The chemical problem at this site is how to cover exposed aromatic rings while also satisfying the acidic side chains and backbone groups around them. The target is a bacterial chemotaxis phosphatase CheX-like domain-containing protein, and the binder is a 64-residue minibinder that meets it with two helices. Every structure here is computed, and every verdict on binding is calculated from those modelled interfaces, with nothing measured.

Target sequence: MSEKRILEQLESVTFKILADMFFLFPEEIKDINLPKEIFEGKISINSENKINLRFFISQKLAKTMAENFMGEVVSEDEINEVIKEFVNMIGGNFIARIDPEGKKKLDLPYVTKTKTINLVPDLKKYEIEGEFFAFTIERE

Starting binder: MKDYENMTKKELRKELKIELKDDLVFLRKFMNENSEDEEIQKSVKELMEEGLAMFYEIMDLIDA

Predicted starting complex, target first:
């Protein structure tokens, strides 16, 4: 499967999960200001070549995602857990599309805050309700 | 009324997305407030699914 095709599959899964579980509908955009602080969600797929799925979400958007998902006001810890679940749902659905025979393994998700997003190359960037959302695929 | 003639398909899609999200969030909150009522749970889930399906149909028509 081509790199372009793989990225399209990840975008498709990401959009479906955002719509179905979080009620959010991204718009692709070239020019959006990078936030100073960002939640990073990451999940890895282990195979011959390790694949890292990395998601970058403004703090305000992460709170909105968690509130939409939970249906109520959320704490900081709950925001972290919802972002972990978000990347886990995407990882599981993505691996099902690219590895239908079940030969690859999904690692546990993790979430951190970062200020270094300007060092991440080749981001797919989106706007969701005026907020920054992006992802990238890294191969080892 | 400033400007319906200058609103692009992209701007119309954005407006519809916000309205759908607001409706779906309201419905989820309604389900949470009625968590012990199985008929409400079933009916509202069906309504949310129908709303999403209609949204995608409308998006296809806009893009056509």
């Amino acid at each position: 499967m081509s790199e372009k095709r793989i990225l399209e599959q990840l975008e498709s899964v990401t959009f479906k999960i955002l719509a179905d579980m979080f009620f959010l509908f991204p718009e692709e955009i070239k020019d959006i200001n990078l936030p100073k602080e960002i939640f990073e969600g990451k999940i890895s797929i282990n195979s011959e070549n390790k694949i890292n799925l990395r998601f970058f979400i403004s703090q305000k958007l992460a709170k909105t995602m968690a509130e939409n998902f939970m249906g109520e006001v959320v704490s900081e810890d709950e925001i972290n857990e919802v972002i972990k679940e978000f990347v886990n749902m995407i990882g599981g659905n993505f691996i099902a599309r690219i590895d239908p025979e079940g030969k690859k393994k999904l690692d546990l998700p993790y979430v951190t805050k970062t200020k270094t997003i300007n060092l991440v190359p080749d981001l797919k960037k989106y706007e969701i309700e005026g907020e920054f959302f992006a992802f990238t695929i890294e191969r080892e | 009324m400033k400007d319906y003639e200058n609103m692009t398909k992209k701007e119309l899609r954005k407006e519809l997305k916000i309205e759908l999200k607001d409706d779906l969030v309201f419905l989820r909150k309604f389900m949470n407030e009625n968590s012990e009522d199985e008929e409400i749970q079933k009916s509202v889930k069906e309504l949310m699914e129908e709303g999403l399906a209609m949204f995608y149909e409308i998006m296809d028509l806009i893009d056509a």

The target's Phe23 and Phe25 lie in a loop that continues to Glu27, with Asp20, Asn68, Gly71 and Glu129 elsewhere in the site. Each candidate changes the binder and is compared with the current lead, which at first is the starting design.

## Candidate 1: Leu24Arg

With Leu24Arg, the design is predicted to bind worse. Leu24, in the binder's first helix, rests against the target's Phe23, a natural pairing of hydrocarbon and aromatic ring. The arginine variant cannot be placed reliably on the target, so its contacts are unknown. A long, charged side chain may fit poorly in that space, and the starting design stays the lead.

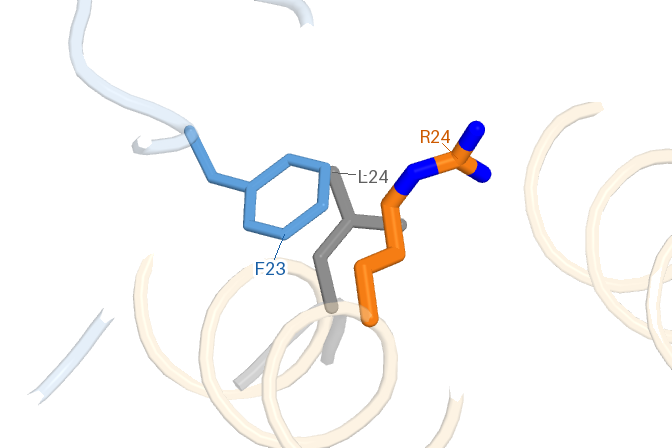
Leu24Arg beside the target's Phe23, with the old side chain in gray, the new one in orange and target residues in blue. Dashes in these pictures mark polar contacts in a single prediction; the text goes by what most predictions agree on, which may be fewer bonds.

## Candidate 2: Met48Ile and Phe55Tyr

Met48Ile and Phe55Tyr together leave predicted affinity about the same. Both positions are in the second helix and keep their partners: Ile48 meets the target's Phe23, and Tyr55 meets its Phe25. The changes preserve a hydrophobic side chain and an aromatic ring, which may be why so little happens. A salt bridge also appears between the binder's Arg13 and the target's Glu27, without a net benefit. Neither change is kept.

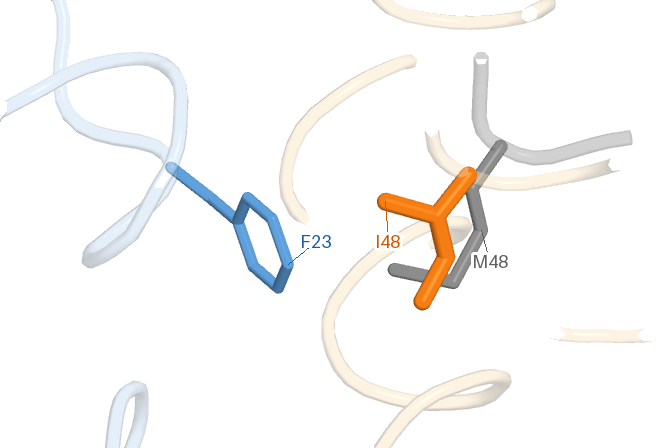
Met48Ile next to the target's Phe23.

## Candidate 3: Leu24Gly

Leu24Gly makes no real difference to computed binding. Without a side chain, position 24 only grazes the target's Phe23. The binder's Arg28 also loses its contacts with the target's Phe23 and Gly71 and its hydrogen bond to the Asn68 backbone. The contacts do not explain why these losses cost so little, and the lead keeps its leucine.

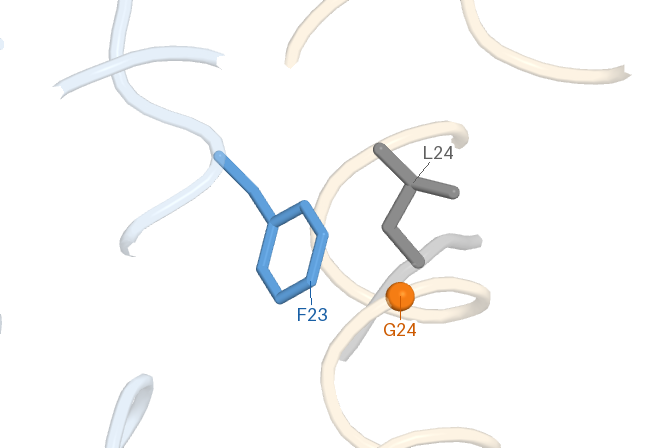
Leu24Gly and the target's Phe23.

## Candidate 4: Lys10Asn

Predicted affinity is essentially unchanged by Lys10Asn. Lys10 sits early in the first helix and has no lasting contact with the target, so there is little to lose by removing its charge. However, the variant's placement is uncertain, which makes this weak evidence that the position is tolerant. The change is set aside.

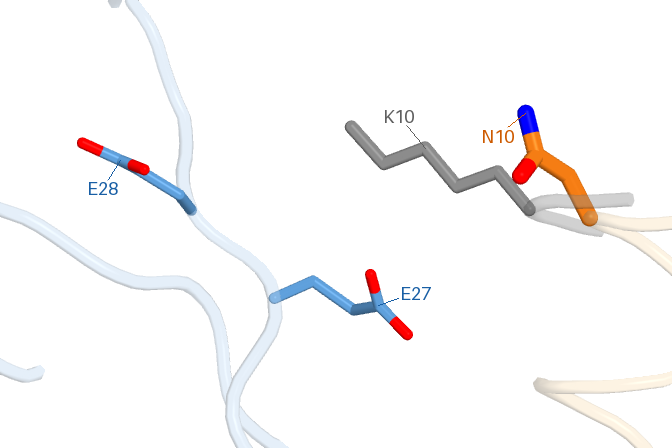
Lys10Asn, shown with the target's Glu27 and Glu28.

## Candidate 5: Lys21Tyr

Lys21Tyr is predicted to destabilize the complex. In the first helix, Lys21 lies against the target's Phe23 and forms a salt bridge with its Glu129, using both its hydrocarbon stem and its charged tip. Tyrosine could in principle meet the ring, but it cannot replace the charge. That is a plausible cause, although the variant has no dependable pose to confirm it. Lys21 stays.

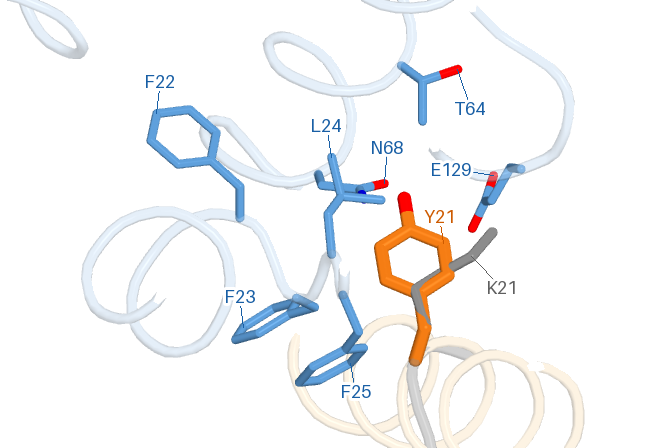
Lys21Tyr laid onto the earlier design's pose, among target residues including Phe23, Asn68 and Glu129.

## Candidate 6: Met48Lys

Computed binding goes up sharply with Met48Lys. Where methionine leaned on the target's Phe23, the lysine donates a hydrogen bond to the backbone of the target's Asp20. Lysine is similarly long and flexible, but ends in an ammonium group well suited to a carbonyl oxygen.

The first helix gains contacts too: Arg13 forms a salt bridge with the target's Glu27, Lys17 settles against that same glutamate, and Val25 reaches the target's Phe23. The new hydrogen bond may therefore help seat the whole binder. The Arg13 bridge is unlikely to be the full explanation, since it also appears in candidate 2. This design becomes the current lead.

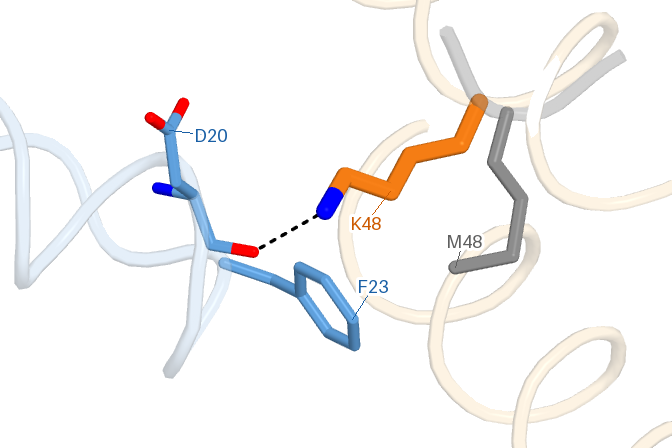
Met48Lys with the target's Asp20 and Phe23.

## Candidate 7: Lys17Arg and Leu24Tyr

The pair Lys17Arg and Leu24Tyr is predicted to bind far worse. In the lead, Lys17 lies along the target's Phe25 and Glu27, hydrogen bonds to the Phe25 backbone and pairs with the Glu27 charge, while Leu24 covers the target's Phe23. Arginine keeps the charge but has a broader tip, and tyrosine is much bulkier than leucine. Either could crowd the interface, but no trustworthy pose emerges and their effects cannot be separated. Both are dropped.

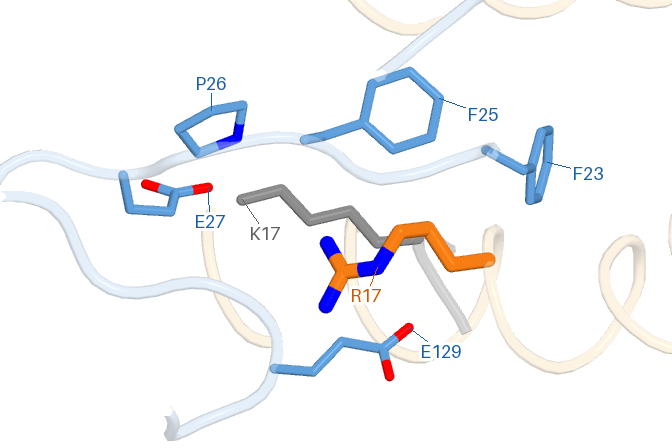
Lys17Arg near target residues including Phe25, Pro26 and Glu27.

## Candidate 8: Lys21Arg

Lys21Arg is predicted to stabilize the complex. Arginine retains the contact with the target's Phe23 and the salt bridge to its Glu129, while a contact that lysine makes with the target's Asn68 in the lead disappears. The gain thus involves no new partner. It may come from geometry, since a flat guanidinium group pairs well with a carboxylate and can lie against a ring. Together with the tyrosine result, this suggests that position 21 favors a long cation. Arg21 joins Lys48 in the current lead.

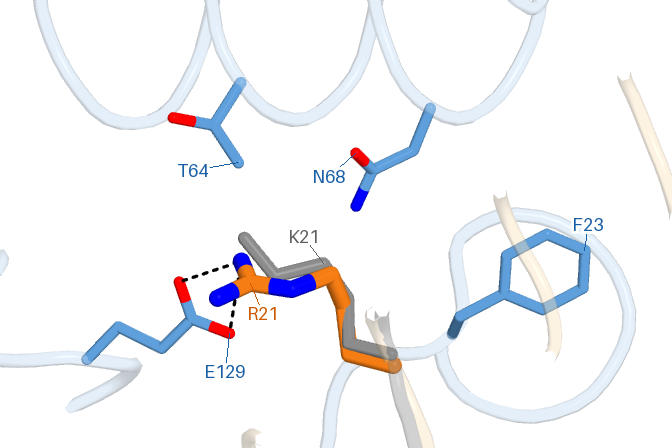
Lys21Arg amid the target's Phe23, Thr64, Asn68 and Glu129.

## Candidate 9: Leu24His and Leu52Met

Predicted affinity is much lower with Leu24His and Leu52Met. The two leucines, one from each helix, cover the target's Phe23 and Phe25 respectively. Histidine brings a polar ring and methionine a more flexible chain, so either might weaken this hydrophobic contact. The modelled complex is too uncertain to show which matters, and both leucines remain.

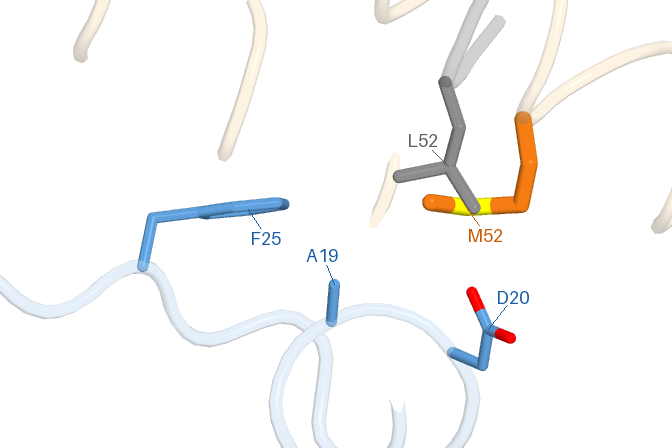
Leu52Met with the target's Ala19, Asp20 and Phe25.

## Candidate 10: Arg13Glu and Arg21Lys

Combining Arg13Glu with Arg21Lys sends computed binding far down. The lead's Arg13 and Arg21 form salt bridges with the target's Glu27 and Glu129 respectively, whereas the variant has no convincing placement. Returning to Lys21 presumably gives up the gain of candidate 8. Yet candidate 6 has that lysine and a well-defined interface, and differs from this variant only at position 13. That points to an added cost from Glu13, probably repulsion from the target's Glu27. The lead is unchanged.

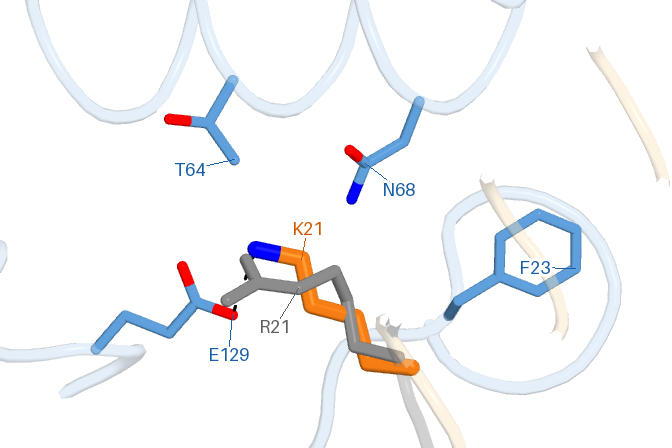
Arg21Lys alongside the target's Phe23, Thr64, Asn68 and Glu129.

## Candidate 11: Leu24Gly

On the current lead, Leu24Gly is predicted to bind much worse. As before, glycine hardly reaches the target's Phe23, and the binder's Arg28 loses its hydrogen bond to the target's Asn68 backbone.

The same change is neutral in the starting design, so its cost depends on the background. Perhaps a better-seated interface has more to lose from a gap beside the ring, or from the flexibility that glycine gives a helix. The contacts alone do not account for the difference. Leu24 is retained.

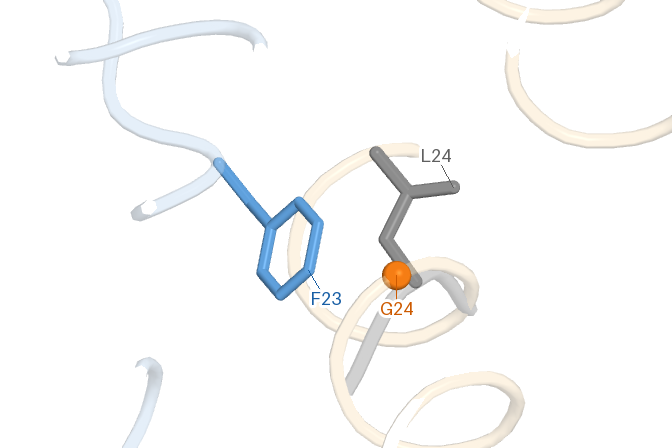
Leu24Gly opposite the target's Phe23.

## Candidate 12: Arg13Asn and Lys17Ile

Arg13Asn with Lys17Ile is predicted to destabilize the complex greatly. Both salt bridges from these positions to the target's Glu27 vanish. Asn13 makes no consistent contact, and Ile17 still meets the target's Phe25 but has no side-chain donor for its backbone.

The binder also shifts. Its Lys14 takes up Glu27, its Leu52 moves from the target's Phe25 to Asp20 and Phe23, its Leu20 leaves Phe25, and its Lys48 loses the hydrogen bond to the Asp20 backbone. The original charges seem to help hold the binder in register, though their separate shares are unknown. Neither change is adopted.

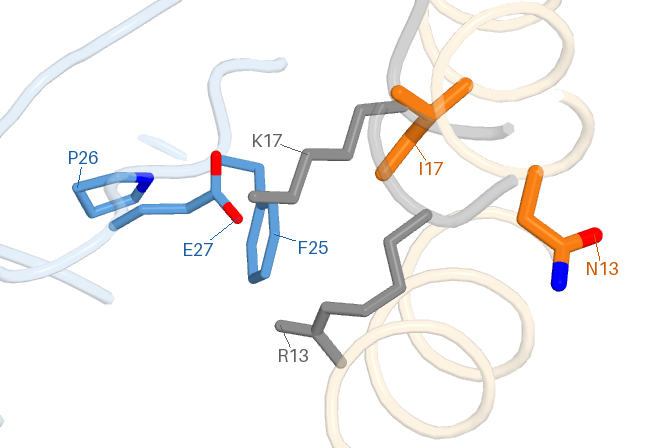
Lys17Ile and Arg13Asn by the target's Phe25, Pro26 and Glu27.

## Candidate 13: Lys29Arg and Phe55Ile

With Lys29Arg and Phe55Ile, predicted affinity falls a long way. In the lead, Lys29 in the first helix touches the target's Gly71, and Phe55 meets the target's Phe25 ring. Isoleucine is shorter and not aromatic, so it may leave that ring poorly covered, but the arginine could also contribute. There is no reliable pose to settle the matter, and the lead stands.

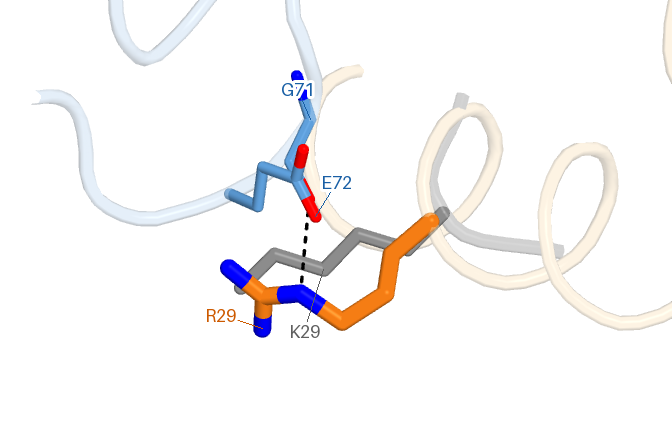
Lys29Arg near the target's Gly71 and Glu72.

## Candidate 14: Ile18Leu and Ser35Pro

The design carrying Ile18Leu and Ser35Pro is predicted to bind better. Ile18, in the first helix, has no persistent target contact, whereas Leu18 lies against the target's Glu129, the partner of the binder's Arg21. Leucine branches farther from the backbone and generally suits helices better than isoleucine.

Position 35 is in the loop between the binder's helices and makes no regular target contact as either residue, though proline could stiffen that loop. Neither change is tested alone, so the credit belongs to the pair. Both enter the current lead.

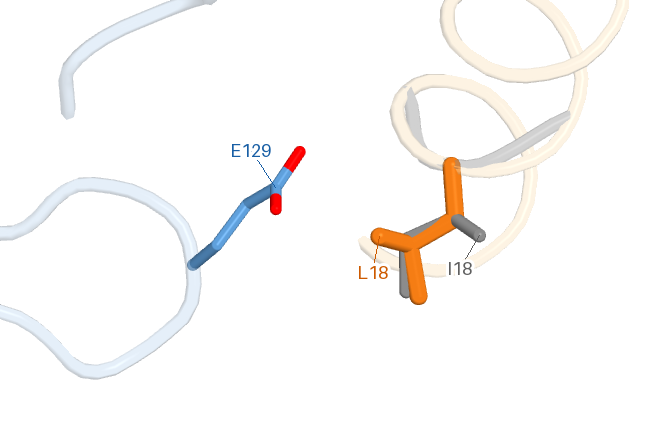
Ile18Leu beside the target's Glu129.

## Candidate 15: Phe55Trp

Computed binding drops steeply with Phe55Trp. Tryptophan still contacts the target's Phe25, so a lost partner does not explain the result. Its larger, fused ring may fit awkwardly where a six-membered ring sits comfortably. That reading agrees with the tolerance of Tyr55 in candidate 2, albeit with a second change and in an earlier background. Phe55 is kept.

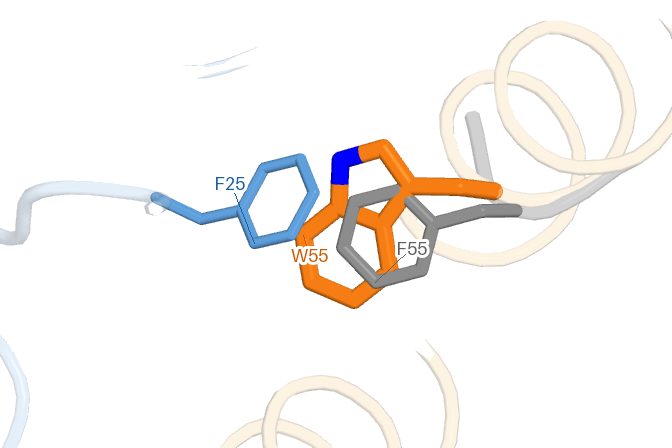
Phe55Trp against the target's Phe25.

## Candidate 16: Leu24Gly and Tyr56Asp

Leu24Gly together with Tyr56Asp gives much lower predicted affinity. Gly24 again scarcely meets the target's Phe23. In the second helix, Tyr56 brushes the target's Ala19 and Phe25, and aspartate gives up even that. The binder's Val25 loses the target's Phe23 and its Arg28 loses contact with Phe69 and Gly71, while its Leu52 picks up Asp20.

An added negative charge may be unwelcome near this acidic site, but the glycine alone is very costly in candidate 11, so the aspartate's effect is unclear. Both changes are discarded.

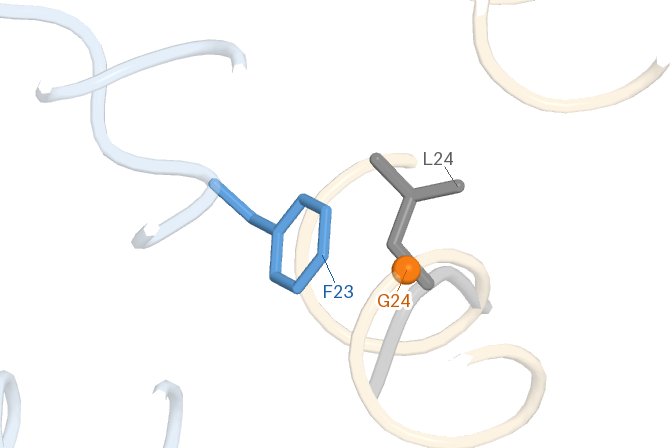
Leu24Gly facing the target's Phe23.

## Candidate 17: Leu24Gly and Leu61Glu

Leu24Gly plus Leu61Glu is predicted to bind far worse. Position 61, late in the second helix, has no stable target contact before or after, so any effect there is probably indirect. The visible losses are at the target's Phe23, which Gly24 only skims and the binder's Val25 no longer reaches. The binder's Arg21 gains a contact with the target's Asn68, apparently too little to compensate. The pattern resembles candidate 11, without clearing Glu61, and neither change is carried forward.

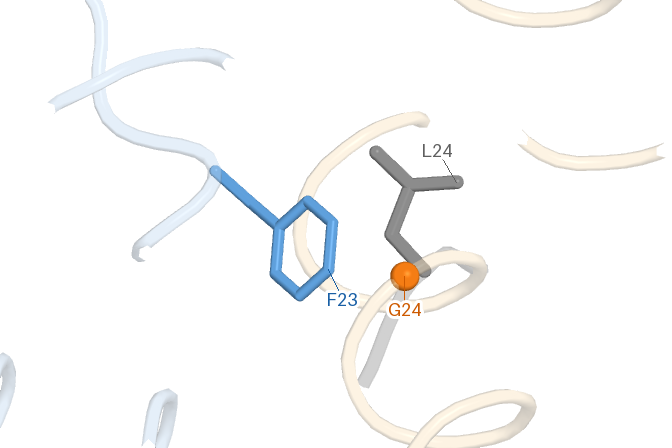
Leu24Gly shown with the target's Phe23.

## The final design

The best design overall is candidate 14, which carries Ile18Leu, Lys21Arg, Ser35Pro and Met48Lys. It is predicted to bind far better than the starting design, and its interface is modelled with confidence.

Final binder: MKDYENMTKKELRKELKLELRDDLVFLRKFMNENPEDEEIQKSVKELKEEGLAMFYEIMDLIDA

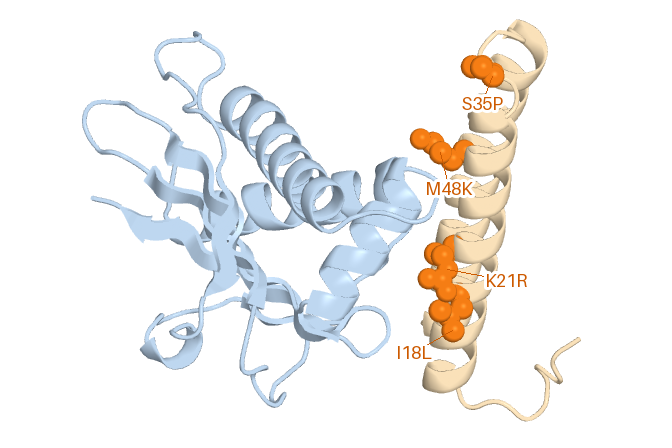
The whole final complex, with the target in pale blue, the binder in pale orange and the side chains that differ from the start as orange spheres.

## What this target wants

The predictions favor close hydrophobic cover for the target's two exposed rings. The binder's Leu24 and Val25 meet Phe23, while its Leu20, Leu52 and Phe55 meet Phe25. Position 24 does best as leucine, and position 55 appears to suit a six-membered aromatic ring.

Around this core, the models favor long, positively charged side chains: Arg13 and Lys17 for the target's Glu27, Arg21 for its Glu129, and Lys48 for its Asp20 backbone, with Lys48 also touching Phe23 in the final model. The binder's Arg28 hydrogen bonds to the target's backbone at Met21, Asn68 and Phe69, and its Asn32 does so at Met70, although neither position is varied. Leu18 and Pro35 are favored as a pair.

The predictions argue against arginine at binder position 24, glycine there once the interface has improved, tyrosine at 21 and tryptophan at 55. They also discourage reversing the charge at 13 or removing the charges at 13 and 17 together.